# Minibinder variants against 4a-hydroxytetrahydrobiopterin dehydratase

The target is 4a-hydroxytetrahydrobiopterin dehydratase from *Leptospira*.

Target sequence: MSSARKMDPEEIRKNLPDSWEVLPIDGVYRIRKNFPFSTYSEGIRFVNEIAREAERLDHHPDLKVGYGNVGLEVFTHSLKGLSNLDLELALFSEKAYKADVS

Starting binder sequence: MRIEVKLKEKHGKILVKELEKAGFKIEEVKKYFDEESGEDILAITFDDYYMVDESSNGEAELAKLPEKEKDKALEKAFEKSLEIILKVFENN

The two are predicted to dock like this:
């Protein structure tokens, strides 16, 4: 398991689609995106894919599951900010989402 | 992994029961009225990493397993939580 390496919010923004929010909450930056789905089952399938990658990375996001969307939010608690692992998980989620809706 | 699931209140109550029956610790249940849908919603938060160990009110005991067994146990717990959530939506 590789250790997290701190990344500036601007570097993170350059590597993600504009649809990702990069925002501070109480001075701690997080990244967040809402992923729409046509059915709840499709959203749960996406959650399953994210969870498997999170386990592989040993880096776990917060997930909010609604009837037609999944919200993903992640940051690195030990760094009180953003890291390469946050970016890696976000990029995986983009790839997984495109595969699911293709 | 910390998971929040938002359901209509009727379905959310069923989900809480089924998750607790399966051994998951419910961290939070929030109720609010959603003006868009006109429904009362339960936002149910649980962490599939922390299952309630027997009758204890403490932390789930998955973290006490040897690392190799912990990985398998966590995978099973996560898959069980997803199965429960899907069943509630498909059957209600």

Every structure and effect reported here rests on computational prediction rather than measurement.

## The end of helix 2 and the paired strand

The first trial makes E90D in the starting design, which serves as the template until a variant outranks it. If tested, this mutation should come out level with the template. In the binder's second helix, E90 only grazes target S41, whereas the shorter aspartate forms a hydrogen bond to it. A surface hydrogen bond competes with water, which may explain why it adds no apparent benefit.

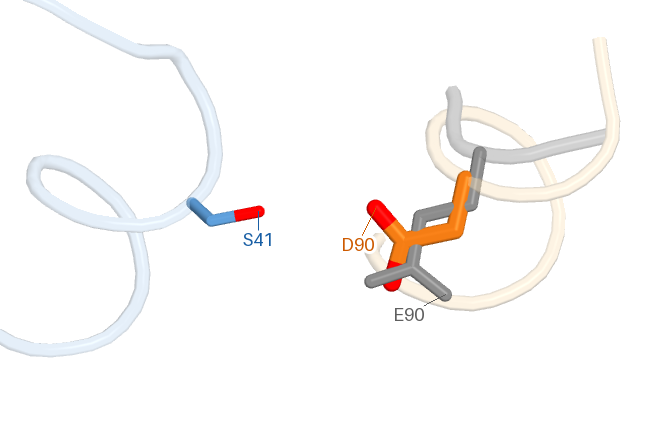
E90D beside target S41, with the old side chain in gray, the new one in orange and the target in blue. Each close-up shows one of several predicted models, with close polar atoms joined by dashes; the description keeps to bonds found in a majority of the models.

According to the structural model, L86Y leaves binding essentially unaffected. One turn earlier in the same helix, the leucine rests against target S41 and I44. Tyrosine keeps the S41 contact and exchanges I44 for target Y40, so the larger side chain seems to relocate the packing without improving it.

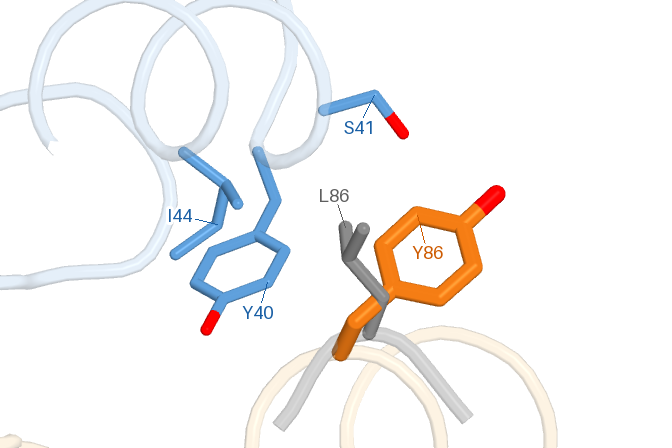
L86Y with target Y40, S41 and I44.

R2L+E90M is likely a setback. In the template, R2 in the binder's first strand makes a backbone hydrogen bond to the backbone of target L63, and binder E90 lies at the fringe of target S41. The double mutant cannot be placed reliably on the target, so there are no new contacts to interpret, and the loss cannot be assigned to either mutation.

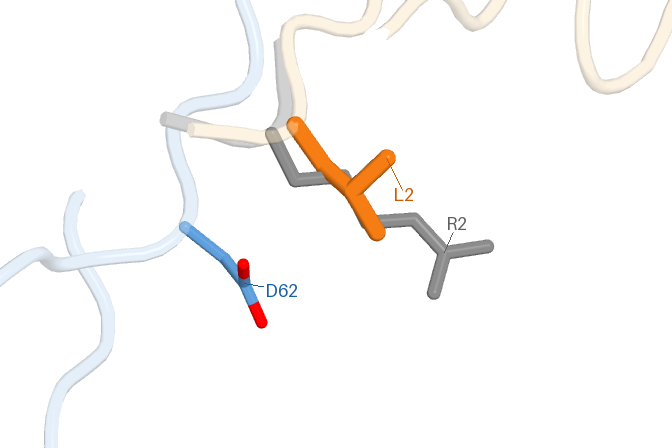
R2L with target D62.

For L7I+E75K, the predicted verdict is neutral. In strand 1, binder L7 brushes target Y40 and Y67, while isoleucine retains only the faint contact with Y67. In helix 2, binder E75 scarcely reaches target R52, and the lysine lies against target E55 instead. Each of these charged side chains thus has an oppositely charged neighbor, but neither forms a salt bridge. The template is unchanged.

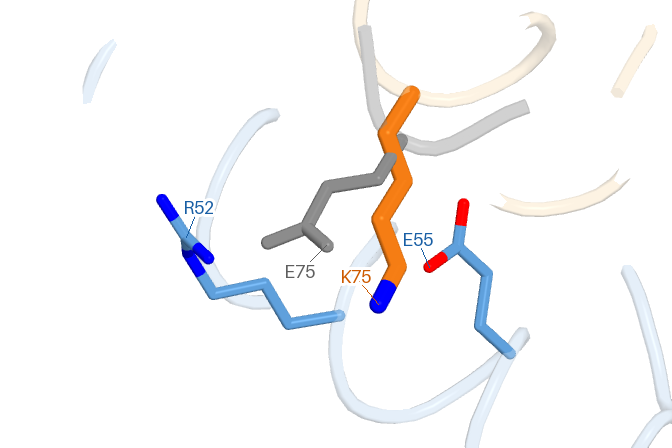
E75K with target R52 and E55.

## The middle of helix 2

Here F78R is examined, and predicted binding is unaffected by it. The binder's phenylalanine covers V47, N48 and A51 on the target helix. Arginine keeps the A51 contact and hydrogen-bonds to N48, but gives up V47 and brings its positive charge near target R52. The new polar bond plausibly offsets the lost packing and the repulsion, and the template keeps F78.

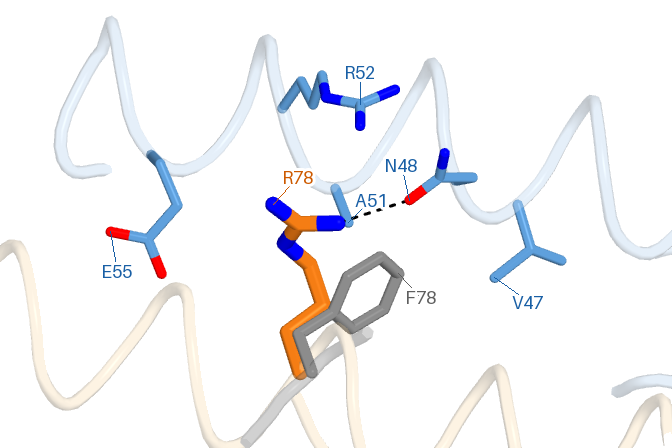
F78R with target V47, N48, A51, R52 and E55.

## Strand 1 and the N-terminus

If K6F is tested, it should come out ahead of the template. Binder position 6 pairs with target V65 through a backbone hydrogen bond, which both residues make. Phenylalanine also lies against target K64, whose long aliphatic stem offers a surface for nonpolar packing. The gain may reflect this added packing, the removal of a positive charge near the target lysine, or both. K6F is carried into the template.

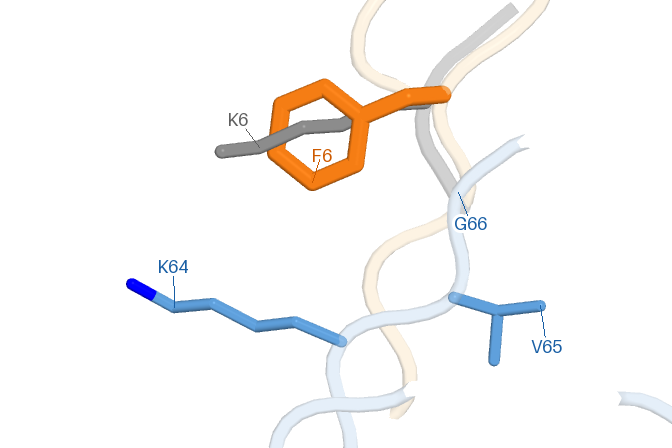
K6F with target K64, V65 and G66.

The model indicates that M1I leaves binding about where it was. At the binder's N-terminus, methionine contacts target A51 and L63, spanning the target's helix and strand. Isoleucine holds on to A51 and meets target H60 in place of L63. The exchange appears to be an even one, and M1 stays.

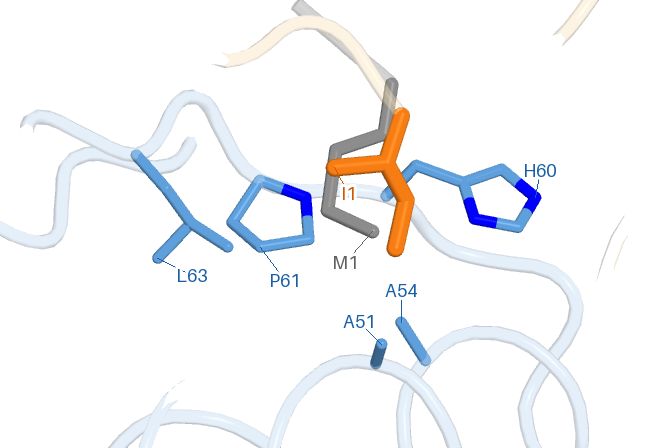
M1I with target A51, A54, H60, P61 and L63.

R2Y is likely a step backward. The binder's arginine is joined to target L63 by a backbone hydrogen bond, whereas tyrosine lacks this bond and only skims target D62 and L63. Since the bond belongs to the main chain, its loss suggests that the new side chain shifts this end of the strand. Removing a positive charge near the acidic D62 may also contribute.

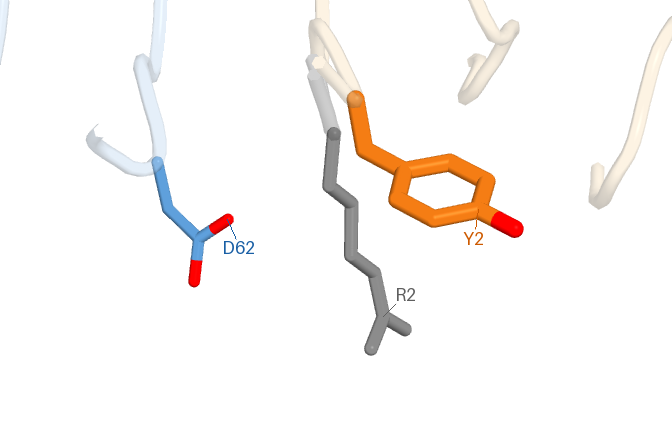
R2Y with target D62.

The computed verdict on L7M is a gain. Binder L7 makes only marginal contact with target Y40 and Y67, but methionine settles against the Y40 ring. Elsewhere, binder L82 gains a contact with target V47. Methionine is longer and more flexible than leucine or isoleucine, and probably reaches a surface that the branched residues cannot. L7M joins K6F in the template.

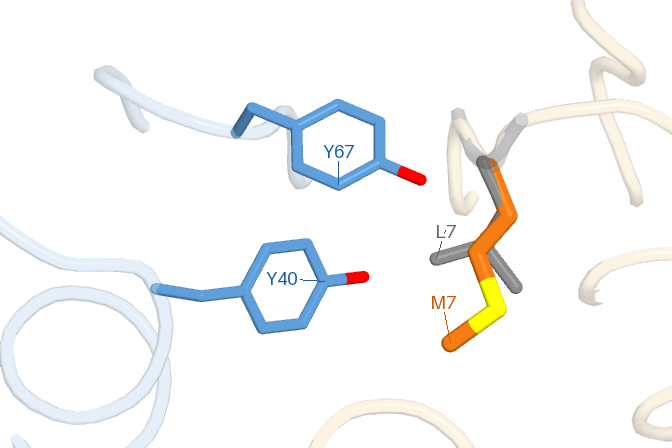
L7M with target Y40 and Y67.

The next trial examines M1L, which diminishes predicted binding. In this template, binder M1 fits among target A51, H60, P61 and L63. Leucine keeps all of these but H60, and the contact between binder L82 and target V47 also disappears. Branching alone is an unlikely cause, because isoleucine is tolerated on the preceding template. Isoleucine does reach H60, however, so the particular fit of leucine may be at fault.

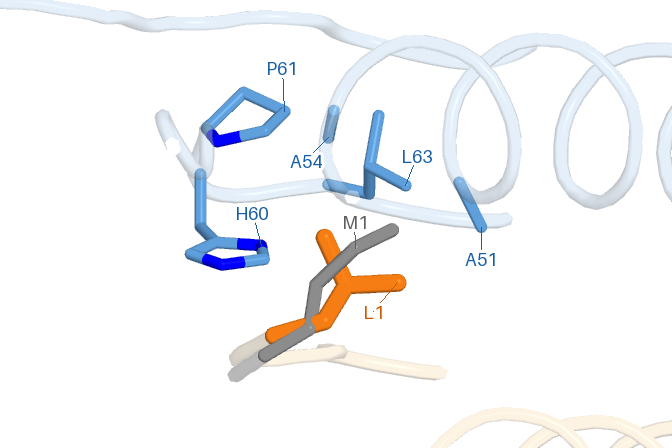
M1L with target A51, A54, H60, P61 and L63.

## Helix 2 against the target helix

If F78W is tested, it should finish level with the template. Binder F78 now contacts target V47 and A51, and the larger indole extends this footprint to target N48 and L63. The site evidently has room for a bigger ring, but the contacts do not explain why the extra coverage brings no advantage.

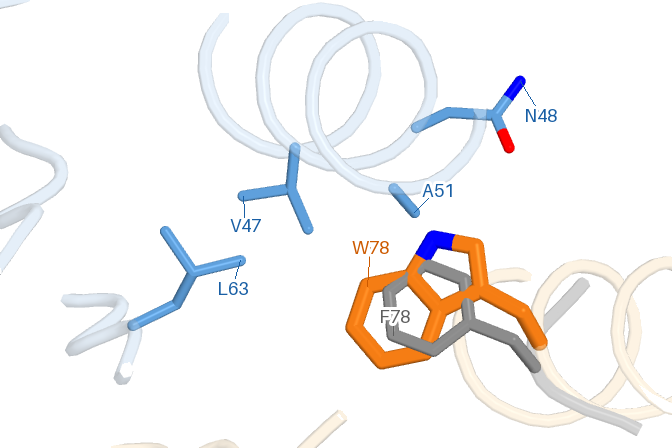
F78W with target V47, N48, A51 and L63.

According to the model, L74F has no appreciable effect on binding. Binder L74, one helical turn before position 78, has no consistent partner on the target in this template, and phenylalanine only just reaches target E55. A glancing contact between a nonpolar ring and a carboxylate would be expected to contribute little. The leucine is retained.

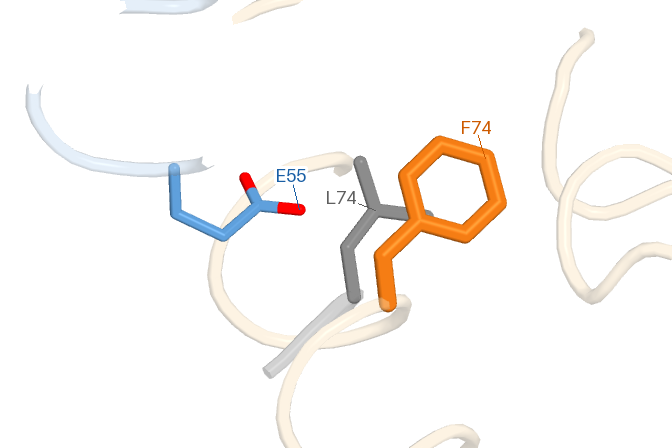
L74F with target E55.

## The strand edge and the surface around target Y40

F6M is likely a wash. Methionine preserves the backbone hydrogen bond from binder position 6 to target V65, but leans on target G66 where phenylalanine leans on K64. Neither an aromatic ring nor the K64 contact therefore seems essential. Read together with K6F, the result suggests that what matters here is an uncharged, hydrophobic side chain able to lie along the target strand. F6 remains in the template.

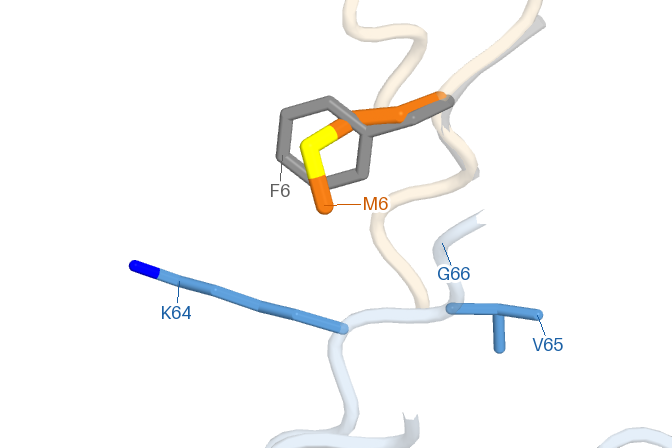
F6M with target K64, V65 and G66.

For I85L, the predicted verdict is a loss. In helix 2, binder I85 sits against target Y40, and leucine contacts both Y40 and target I44. Binder H11 also gains a hydrogen bond to target Y67, while binder L82 loses its hold on target V47. The local contacts do not account for the decline. The L82 contact appears with L7M and vanishes with both M1L and I85L, so it may indicate how well the helix is seated, although this is only a correlation.

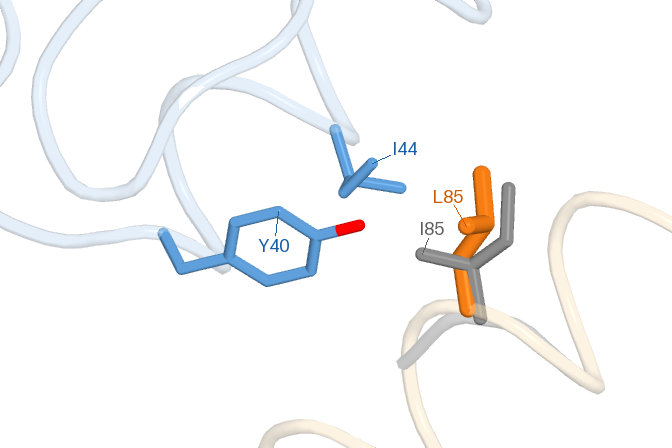
I85L with target Y40 and I44.

Here R2F is examined, and modelled binding is diminished by it. Unlike tyrosine, phenylalanine preserves the backbone hydrogen bond that binder R2 makes with target L63, so loss of that bond cannot explain both results. Every replacement tried at this position removes the positive charge. A longer-range attraction to target D62 is one possible reason to prefer arginine, though no salt bridge between them is modelled.

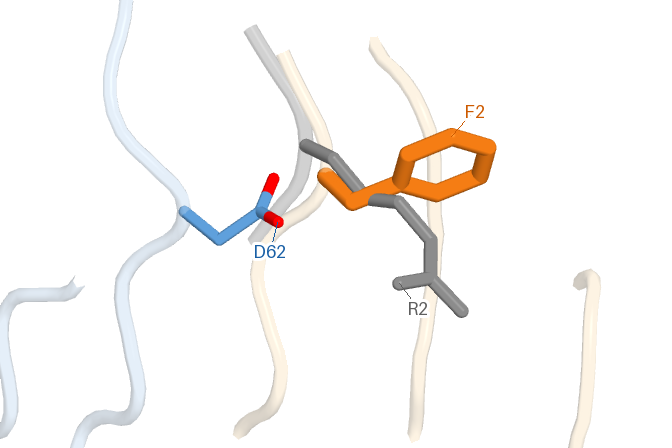
R2F with target D62.

## The binder loop and helix 2 near target E55

If D48M+F78R is tested, it should come out far ahead of the template. In a binder loop, D48 has no stable contact with the target, and methionine merely grazes target A51. At binder position 78, the phenylalanine against target V47 and A51 gives way to an arginine that hydrogen-bonds to target N48, lies along A51, R52 and E55, and forms a salt bridge with E55. It does so despite the like charge of R52 nearby.

The changes extend beyond the mutated sites. Binder I3 now packs against target L63 and V65, and binder Y49 hydrogen-bonds to target E55. Binder D71 no longer sits close to the like charge of E55, while binder E79 gives up its salt bridge with target R52.

Neither mutation can take the credit alone. F78R by itself is neutral on the starting design, where it makes no salt bridge, and D48M is not tried separately. One reading is that removing the loop's negative charge lets this region approach the acidic E55, which binder R78 and Y49 then engage together. Both mutations enter the template.

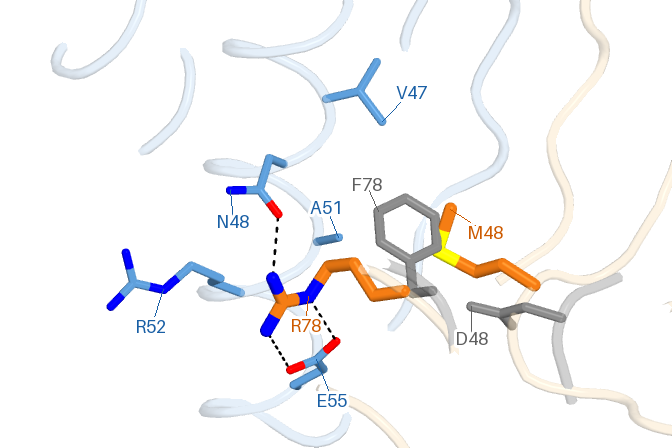
D48M+F78R with target V47, N48, A51, R52 and E55.

According to the structural model, Y49N decreases binding. The binder's loop tyrosine hydrogen-bonds to target E55 and rests against both E55 and H60, whereas asparagine hardly reaches either. Binder I85 picks up target I44, but binder E4, L74 and R78 lose their packing against target K64, E55 and R52, respectively. Asparagine can also donate a hydrogen bond, so the reach and broad ring of tyrosine are probably what it fails to replace. Y49 is kept.

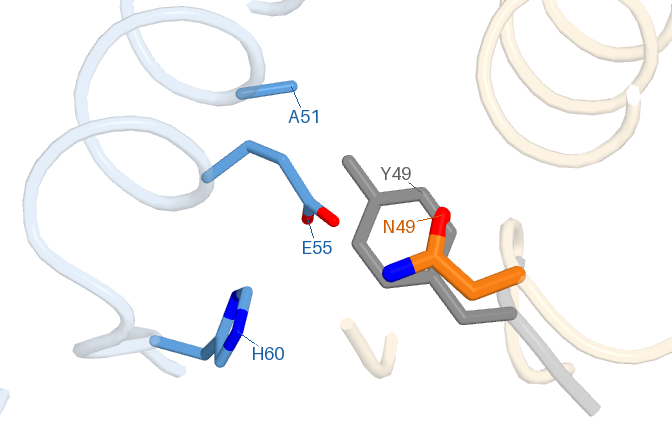
Y49N with target A51, E55 and H60.

## The center of the strand pairing

E4D is likely to make no difference. Binder E4 forms backbone hydrogen bonds with target L63 and V65, and its side chain both packs against target K64 and forms a salt bridge with it. The shorter aspartate loses the salt bridge but preserves the backbone bonds, the packing and the negative charge. The bridge itself thus appears dispensable, and the template is unchanged.

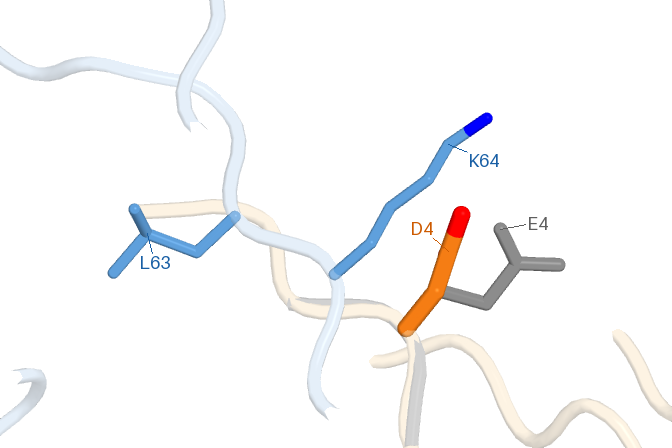
E4D with target L63 and K64.

## What the target asks of a binder

The best design is K6F+L7M+D48M+F78R. It is predicted to bind far better than the starting design, and its interface is modelled with confidence.

Its sequence is: MRIEVFMKEKHGKILVKELEKAGFKIEEVKKYFDEESGEDILAITFDMYYMVDESSNGEAELAKLPEKEKDKALEKAREKSLEIILKVFENN

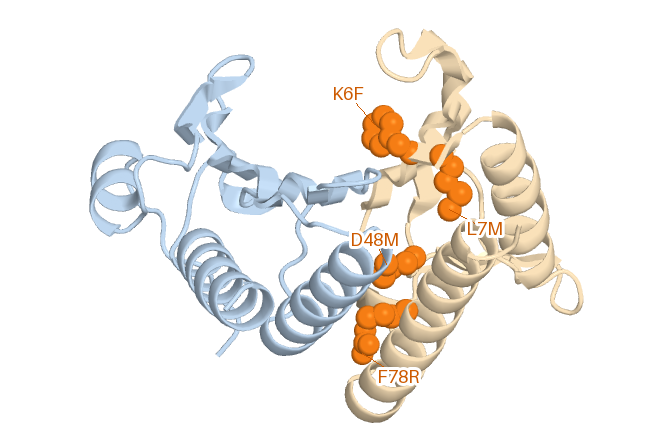
The whole final complex, with the target in pale blue, the binder in pale orange and the side chains of K6F+L7M+D48M+F78R as orange spheres.

The predictions favor a binder strand whose backbone, at positions 2, 4, 6 and 8, hydrogen-bonds along target L63 to Y67. On this segment they favor arginine at position 2, a hydrophobic residue such as phenylalanine or methionine at 6, and methionine at 7 to reach target Y40. Either acidic residue serves at position 4. Binder M1 and I3 add nonpolar packing around target L63, and isoleucine is a tolerated alternative at position 1.

Along the target helix, the preferred surface is nonpolar at one end and polar at the other. Binder L82, I85, L86 and F89 cover the region around target Y40, I44 and V47, with tyrosine also accepted at 86. Toward target E55, the best design presents far-reaching hydrogen-bond donors, Y49 and R78, with the arginine's advantage seen only in combination with M48.

The predictions argue against aromatic residues at binder position 2, leucine at 1 or 85, and shortening Y49 to asparagine. They offer no reward for larger rings at 74 or 78, or for an isolated hydrogen bond at 90. They favor side chains that reach the target while leaving the strand pairing and the helix packing intact.